User: The target is a polymerase beta nucleotidyltransferase domain-containing protein from the Patescibacteria group.

Target sequence: MLNKNIIGQINKIVFRFLDPKRDKVFIFGSRASDKAMKFSDIDIGIETKRKIRGSTIEEIKELFEESDIPYTVDVVDFSDVSDKFKKVAKQKVIYLN

Starting nanobody: QVQLQESGGGLVQPGGSLRLSCTASESLDSIYILGWYRQISGKERELVARINTIIDFIDYSDSVKGRFTITRDNTKNTVYLQMNSLKRGDTAVYYCNAIAFEGGGLEEIWGQGTQVTVSS

Predicted starting complex, target first:
């Protein structure tokens, strides 16, 4: 479940590397719909016109793995996905900014 | 569950100003994202302004930047939208929106909407 502590950690980790003025960040997929699963994952999307290095994405993922968040957190750079994927994934999102 | 009540809509001439208010039924401390959206007749609901309360960041749509200002008053559990230099294209139903911490998760709440009409 996405409680205040977990959301706080997500914001802290993500915006350590990303700029809320330039980078759009959101939660997407089935976790945005509150549908419960056995291994509830959190999917974070990044949409930006500037170039984000793959190493930055991996650093963000590593910080999530090192955190005490009890869910698997995935990070997806939407500049690297198909338009078809974007349409499906963004049917329901929760924007952080 | 948090409830949102809008007020302040009305009829105004081009170039005029209005201030919209949205009062929450609970403390704004329980709210993660606060915002205003609008629906122009025949179009989909669109973002006007949004506050992320954790990082204190405000996002405005390009169409309203420099003209509209979102603010909040935590002592009144109220968020405001100050709308200046209104144009006919700002005519819409304006909705207050919140993403709140409820029952160990996030819940999205919408107000009932308030009509803003910019016309001579």
């Amino acid at each position: 479940m996405l409680n205040k502590n977990i959301i706080g950690q997500i914001n802290k980790i993500v915006f350590r590397f990303l700029d809320p003025k330039r980078d759009k960040v959101f939660i997407f997929g089935s976790r945005a719909s509150d549908k419960a699963m056995k291994f509830s994952d959190i999917d974070i999307g990044i949409e930006t016109k500037r170039k984000i290095r793959g190493s930055t994405i991996e650093e963000i993922k590593e910080l999530f793995e090192e955190s005490d968040i009890p869910y698997t957190v995935d990070v997806v750079d939407f500049s690297d996905v198909s338009d078809k994927f974007k349409k499906v994934a963004k049917q329901k999102v929760i924007y952080l900014n | 569950q948090v409830q949102l009540q809008e007020s302040g809509g009305g009829l105004v001439q081009p170039g005029g100003s209005l201030r919209l208010s949205c009062t929450a039924s609970e403390s704004l401390d329980s709210i993660y994202i606060l915002g205003w959206y609008r629906q122009i007749s025949g179009k989909e609901r669109e973002l006007v302004a949004r506050i992320n309360t954790i990082i204190d960041f405000i996002d405005y749509s390009d169409s309203v930047k420099g003209r509209f200002t979102i603010t909040r008053d935590n002592t009144k559990n109220t968020v405001y939208l100050q709308m200046n230099s209104l144009k006919r294209g700002d005519t819409a139903v304006y909705y207050c929106n919140a993403i709140a911490f409820e029952g160990g998760g996030l819940e999205e709440i919408w107000g009932q909407g308030t009509q803003v009409t910019v016309s001579s």

How does the binder sit?

Model: All structures and binding effects here are computed predictions, not experimental measurements. Numbering is sequential along each chain, not by an antibody scheme.

The binder's Y32 (CDR1), I54 (CDR2), F101 and L106 (CDR3) surround the target's helical I7. Binder Y32 and N52 hydrogen-bond to target N11. Further along CDR2, I55 and F57 cover target F15, P20, K21 and N97, while R50 lies against target Y95 and D59 pairs with target K24.

User: Does Y32F+G105D make the binder stick better?

Model: Yes, predicted binding improves, and both substitutions are kept. F32 gives up the hydrogen bond to target N11 but nestles against I7 and L96. In CDR3, D105 adds a salt bridge to target R31 and a hydrogen bond to L2's backbone. Either change could be responsible.

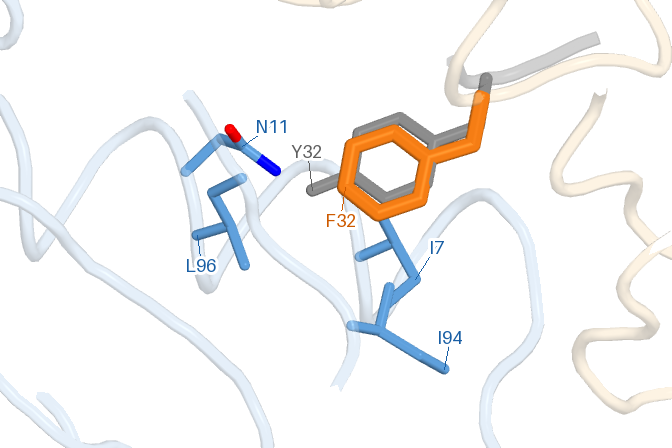
Y32F near target I7, N11, I94 and L96, with the old side chain gray, the new orange and target residues blue. Here and below, any dashes link polar atoms that lie close in one sampled model; the description keeps to bonds found in a majority of the models.

User: How would I31L+G103R fare against the best design so far?

Model: Likely worse. Binder position 31 makes no lasting contact either way, and R103 only grazes target M1. Binder D105 loses its hydrogen bond to target L2, perhaps because replacing glycine reshapes CDR3.

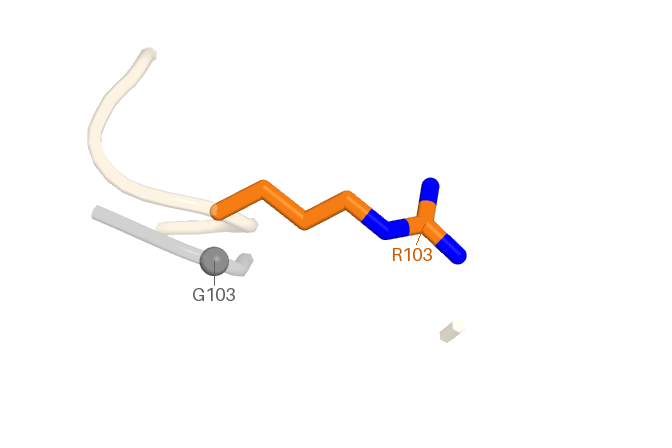
G103R, with no target residue close enough to draw.

User: Tell me if I33V+E108Q compromises binding.

Model: Yes, severely, in the prediction. Binder I33 rests on target L96, which the shorter valine hardly reaches. Q108 only brushes target V93, and the binder's hydrogen bond to L2 disappears. Reduced hydrophobic contact may contribute.

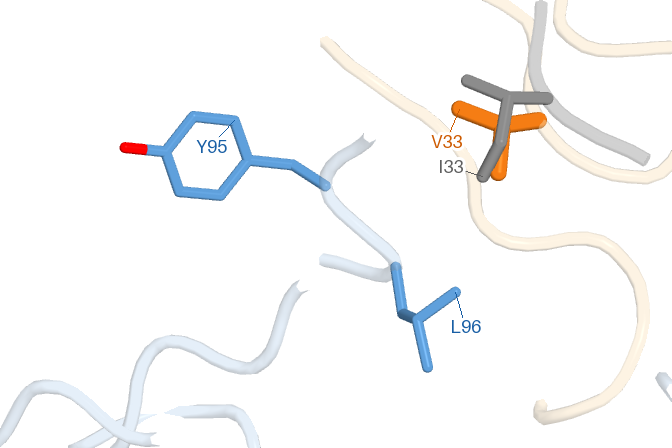
I33V near target Y95 and L96.

User: Is it true that I54L+D105T leaves binding unaffected?

Model: No, predicted binding drops sharply. Binder residue 54 shifts from target N11 to I7. Uncharged T105 loses both the salt bridge to target R31 and the hydrogen bond to L2, a plausible cost.

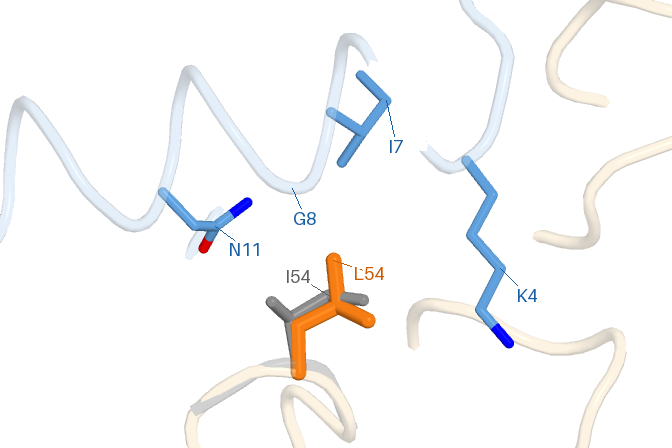
I54L near target K4, I7, G8 and N11.

User: Does F101M+D105E make the association less stable?

Model: Yes, it is predicted to be less stable. M101 holds target K4 and I7 but lets go of N3. E105 keeps its charge yet loses the link to target R31 and merely skims L2, suggesting that side-chain length matters too.

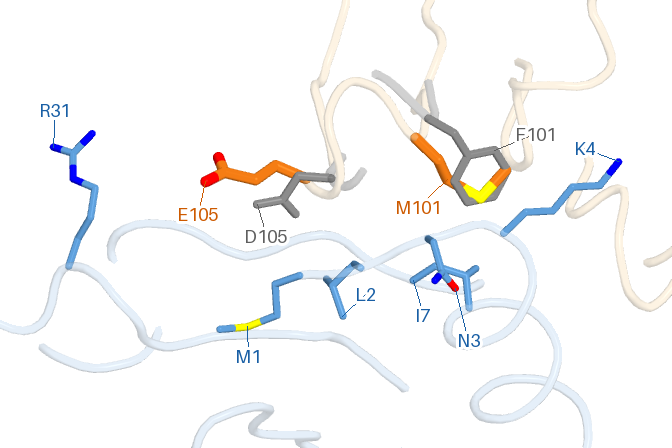
F101M+D105E near target L2, N3, K4, I7 and R31.

User: Indicate whether F101V+D105E raises, lowers or preserves binding.

Model: It roughly preserves predicted binding, so the best design so far stands. V101 settles against target L2 and N3 instead of K4 and I7. Since E105 appears in both this design and the previous one, valine seems to suit position 101 better than methionine.

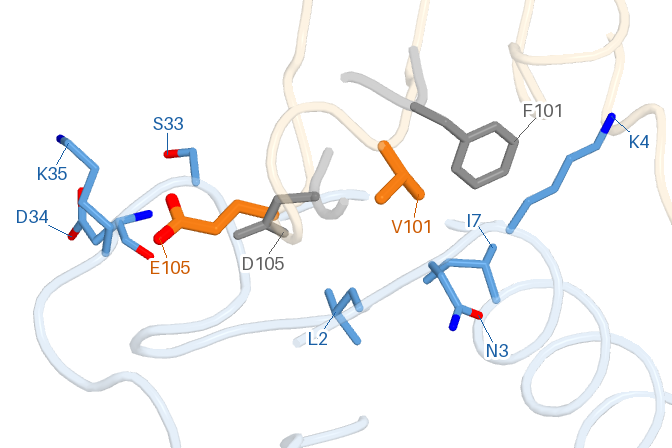
F101V+D105E near target L2, N3, K4 and I7.

User: Would I31L+F57Q+D105G tighten binding?

Model: No, predicted binding is far worse, with no reliable placement of the binder. The substitutions remove the ring covering target P20, K21 and N97 and the charge facing target R31, but their effects cannot be separated.

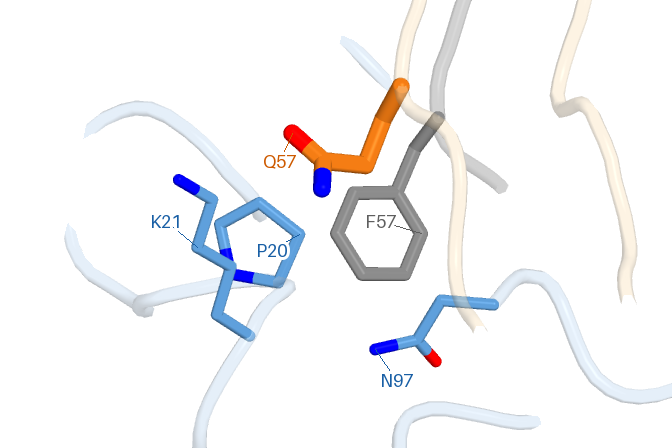
F57Q near target P20, K21 and N97.

User: Were the binder to carry R50S+F57I, how would it fare?

Model: Likely much worse. S50 escapes repulsion from target K24 but abandons Y95 and the hydrogen bond to N97's backbone. I57 retains only target P20. The smaller side chains probably leave this patch poorly covered.

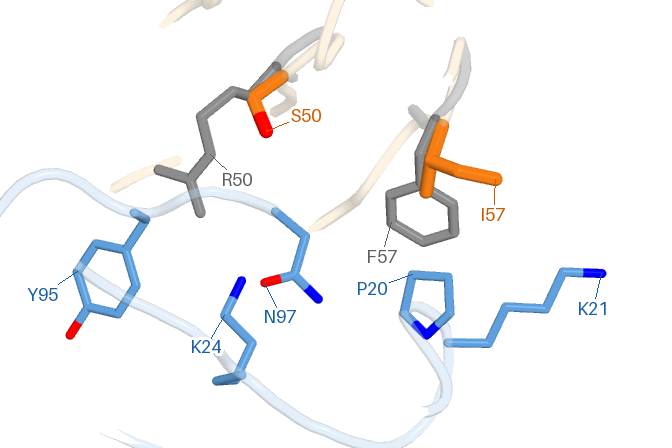
R50S+F57I near target P20, K21, K24, Y95 and N97.

User: Does I99V+A100G+F101V compromise binding?

Model: No, it is predicted to strengthen it, and all three substitutions carry forward. V99 still meets target I94, G100 makes no stable contact, and V101 trades target K4 for L2 while keeping N3 and I7. Binder I54 gains target I7 and G8, although F32 leaves target L96 and D105 loses its hydrogen bond to L2. A slimmer CDR3 may seat better.

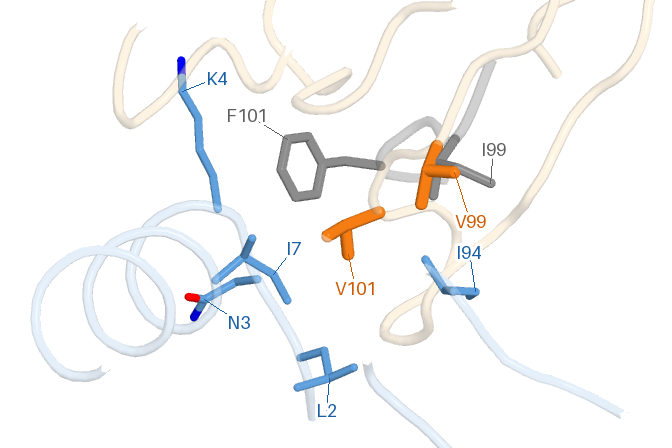
I99V+F101V near target L2, N3, K4, I7 and I94.

User: Would F32Y+F57Q leave binding unchanged?

Model: No, predicted binding falls steeply. Y32 adds contact with target K4, but Q57 keeps only P20. The binder also loses its contact with target Y95 and its salt bridge to K24, suggesting that the CDR2 side loosens.

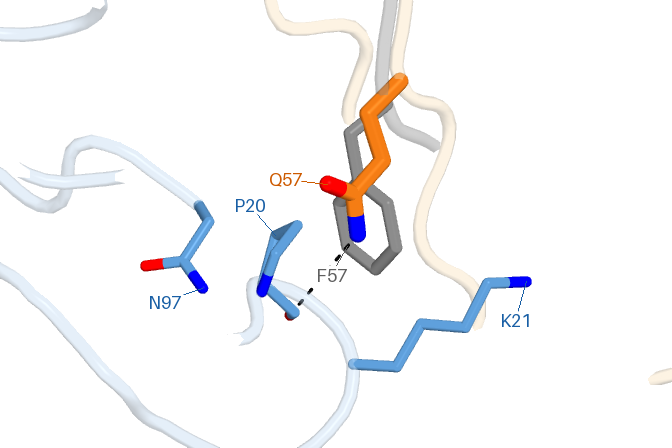
F57Q near target P20, K21 and N97.

User: Does F32Y+D105E destabilize the complex?

Model: Yes, greatly, according to the prediction. Y32 gains a hydrogen bond to target K4's backbone, while E105 loses the salt bridge to target R31. An added hydrogen bond need not mean a better design.

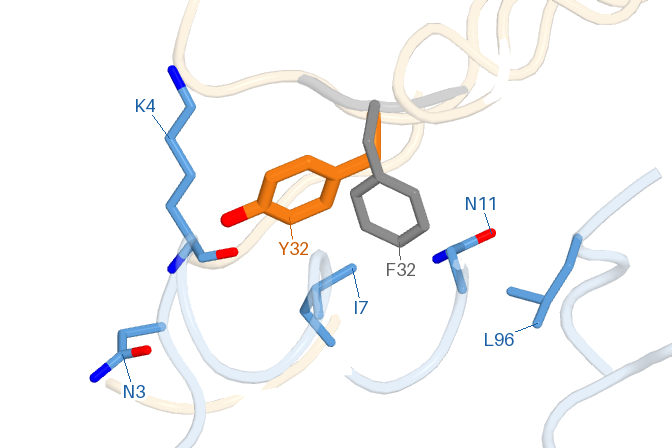
F32Y near target K4, I7, N11 and L96.

User: Does R50S+F57D+V99Y raise, lower or preserve binding?

Model: It lowers predicted binding drastically, leaving no trustworthy pose. The large side chains over target Y95, N97 and P20 are gone, and tyrosine might crowd target I94, though these explanations are tentative.

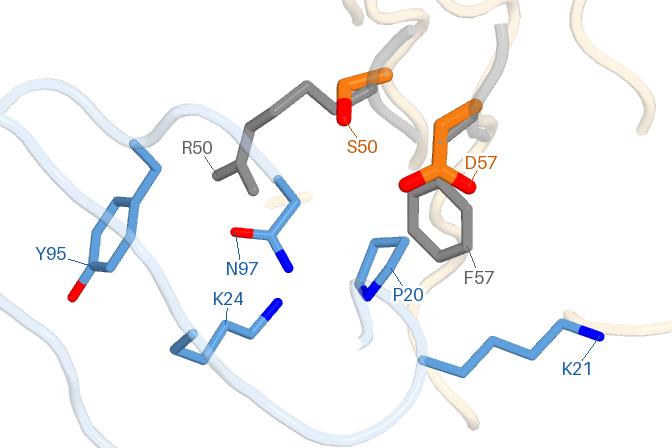
R50S+F57D, laid onto the earlier pose, near target P20, K21, K24, Y95 and N97.

User: Does F32W+N52I improve the binder's grip?

Model: No, predicted binding is much weaker, and the binder's position is uncertain. Isoleucine cannot replace N52's side-chain hydrogen bonding around target N11 and L96, and tryptophan may be too bulky beside target I7.

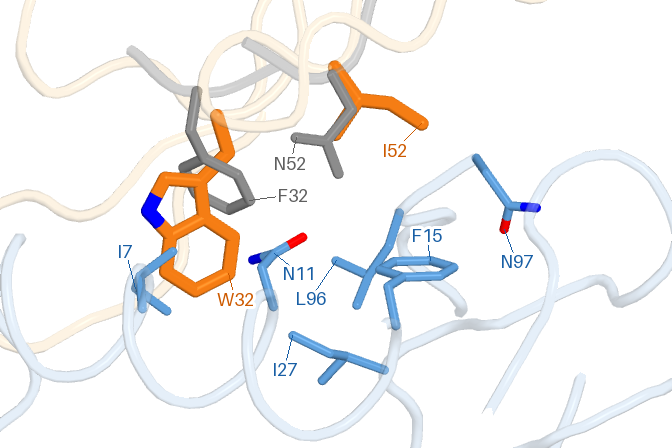
F32W+N52I, laid onto the earlier pose, near target I7, N11 and L96.

User: How would I33V+V99I+D105G compare with the best design so far?

Model: Likely worse. I99 touches target I94 just as valine does, but V33 pulls back from target L96 and G105 forfeits the salt bridge to target R31. Either loss could explain the decline.

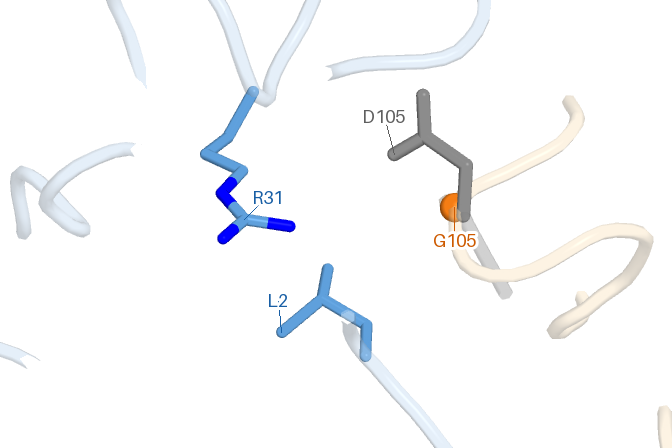
D105G near target L2 and R31.

User: Tell me whether F32Y+V101F+D105G harms binding.

Model: Yes, predicted binding suffers badly. These substitutions restore starting residues, recovering Y32's hydrogen bond to target N11 and F101's contact with K4. The salt bridge to target R31 goes, as does binder I54's contact with target K12.

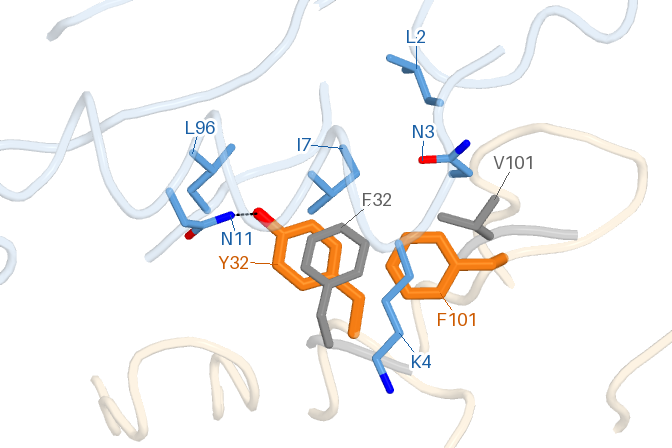
F32Y+V101F near target L2, N3, K4, I7 and N11.

User: Is it true that D29R+N52L+I54E makes no difference?

Model: No, predicted binding drops heavily. R29 keeps the backbone hydrogen bond to target K4, and E54 gains a salt bridge there while leaving I7 and K12. L52 loses the hydrogen bonds to target N11 and L96. The new charge pair apparently cannot compensate.

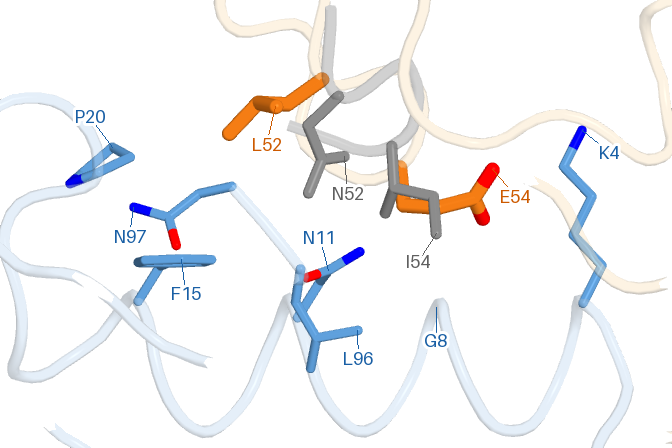
N52L+I54E near target K4, G8, N11, L96 and N97.

User: Does I31L+D59G make the association less stable?

Model: No, it is predicted to become more stable, and both substitutions are kept. Binder L31 stays off the target, and G59 gives up the salt bridge to target K24. The contacts do not explain the gain.

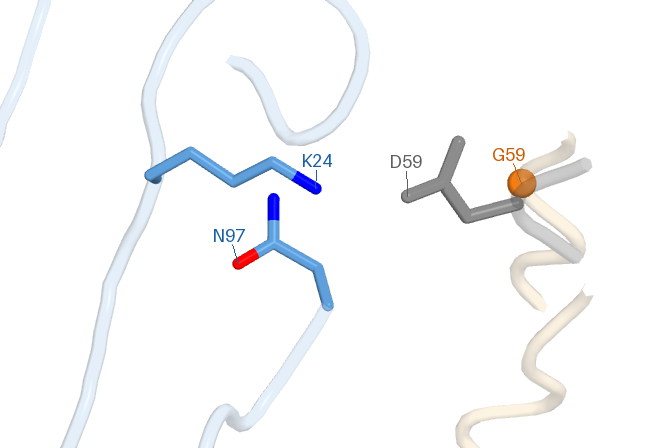
D59G near target K24 and N97.

User: Which design is best overall?

Model: That one, which carries I31L+Y32F+D59G+I99V+A100G+F101V+G105D. It is predicted to bind far better than the start, with a confidently modelled interface.

Final sequence: QVQLQESGGGLVQPGGSLRLSCTASESLDSLFILGWYRQISGKERELVARINTIIDFIGYSDSVKGRFTITRDNTKNTVYLQMNSLKRGDTAVYYCNAVGVEGGDLEEIWGQGTQVTVSS

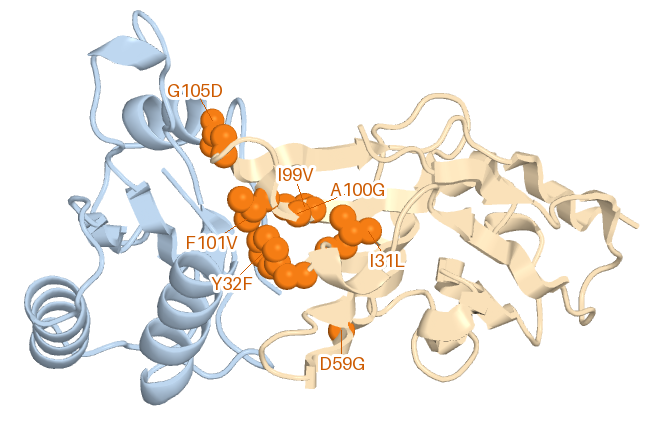
The final complex, with the target pale blue, the binder pale orange and changed side chains as orange spheres.

User: What does this target want from a binder?

Model: The predictions favor hydrophobic coverage of target L2, I7, I94 and L96, supplied by binder F32, I33, V99, V101 and L106. In CDR2 they favor I54 and I55 along the target helix, N52 hydrogen-bonding to target N11 and L96, a long arginine at 50 reaching Y95 and N97, and an aromatic ring at 57 over P20 and K21.

Aspartate is the favored residue at binder 105, although its salt bridge to target R31 is not among the final contacts. There, binder G104 makes a backbone hydrogen bond with target L2. The salt bridge from binder 59 appears dispensable.

The predictions argue against shortening binder 33 or 50, replacing the ring at 57, making 52 hydrophobic, or putting tyrosine or tryptophan at 32. Because every design combines substitutions, these single-position preferences remain inferences.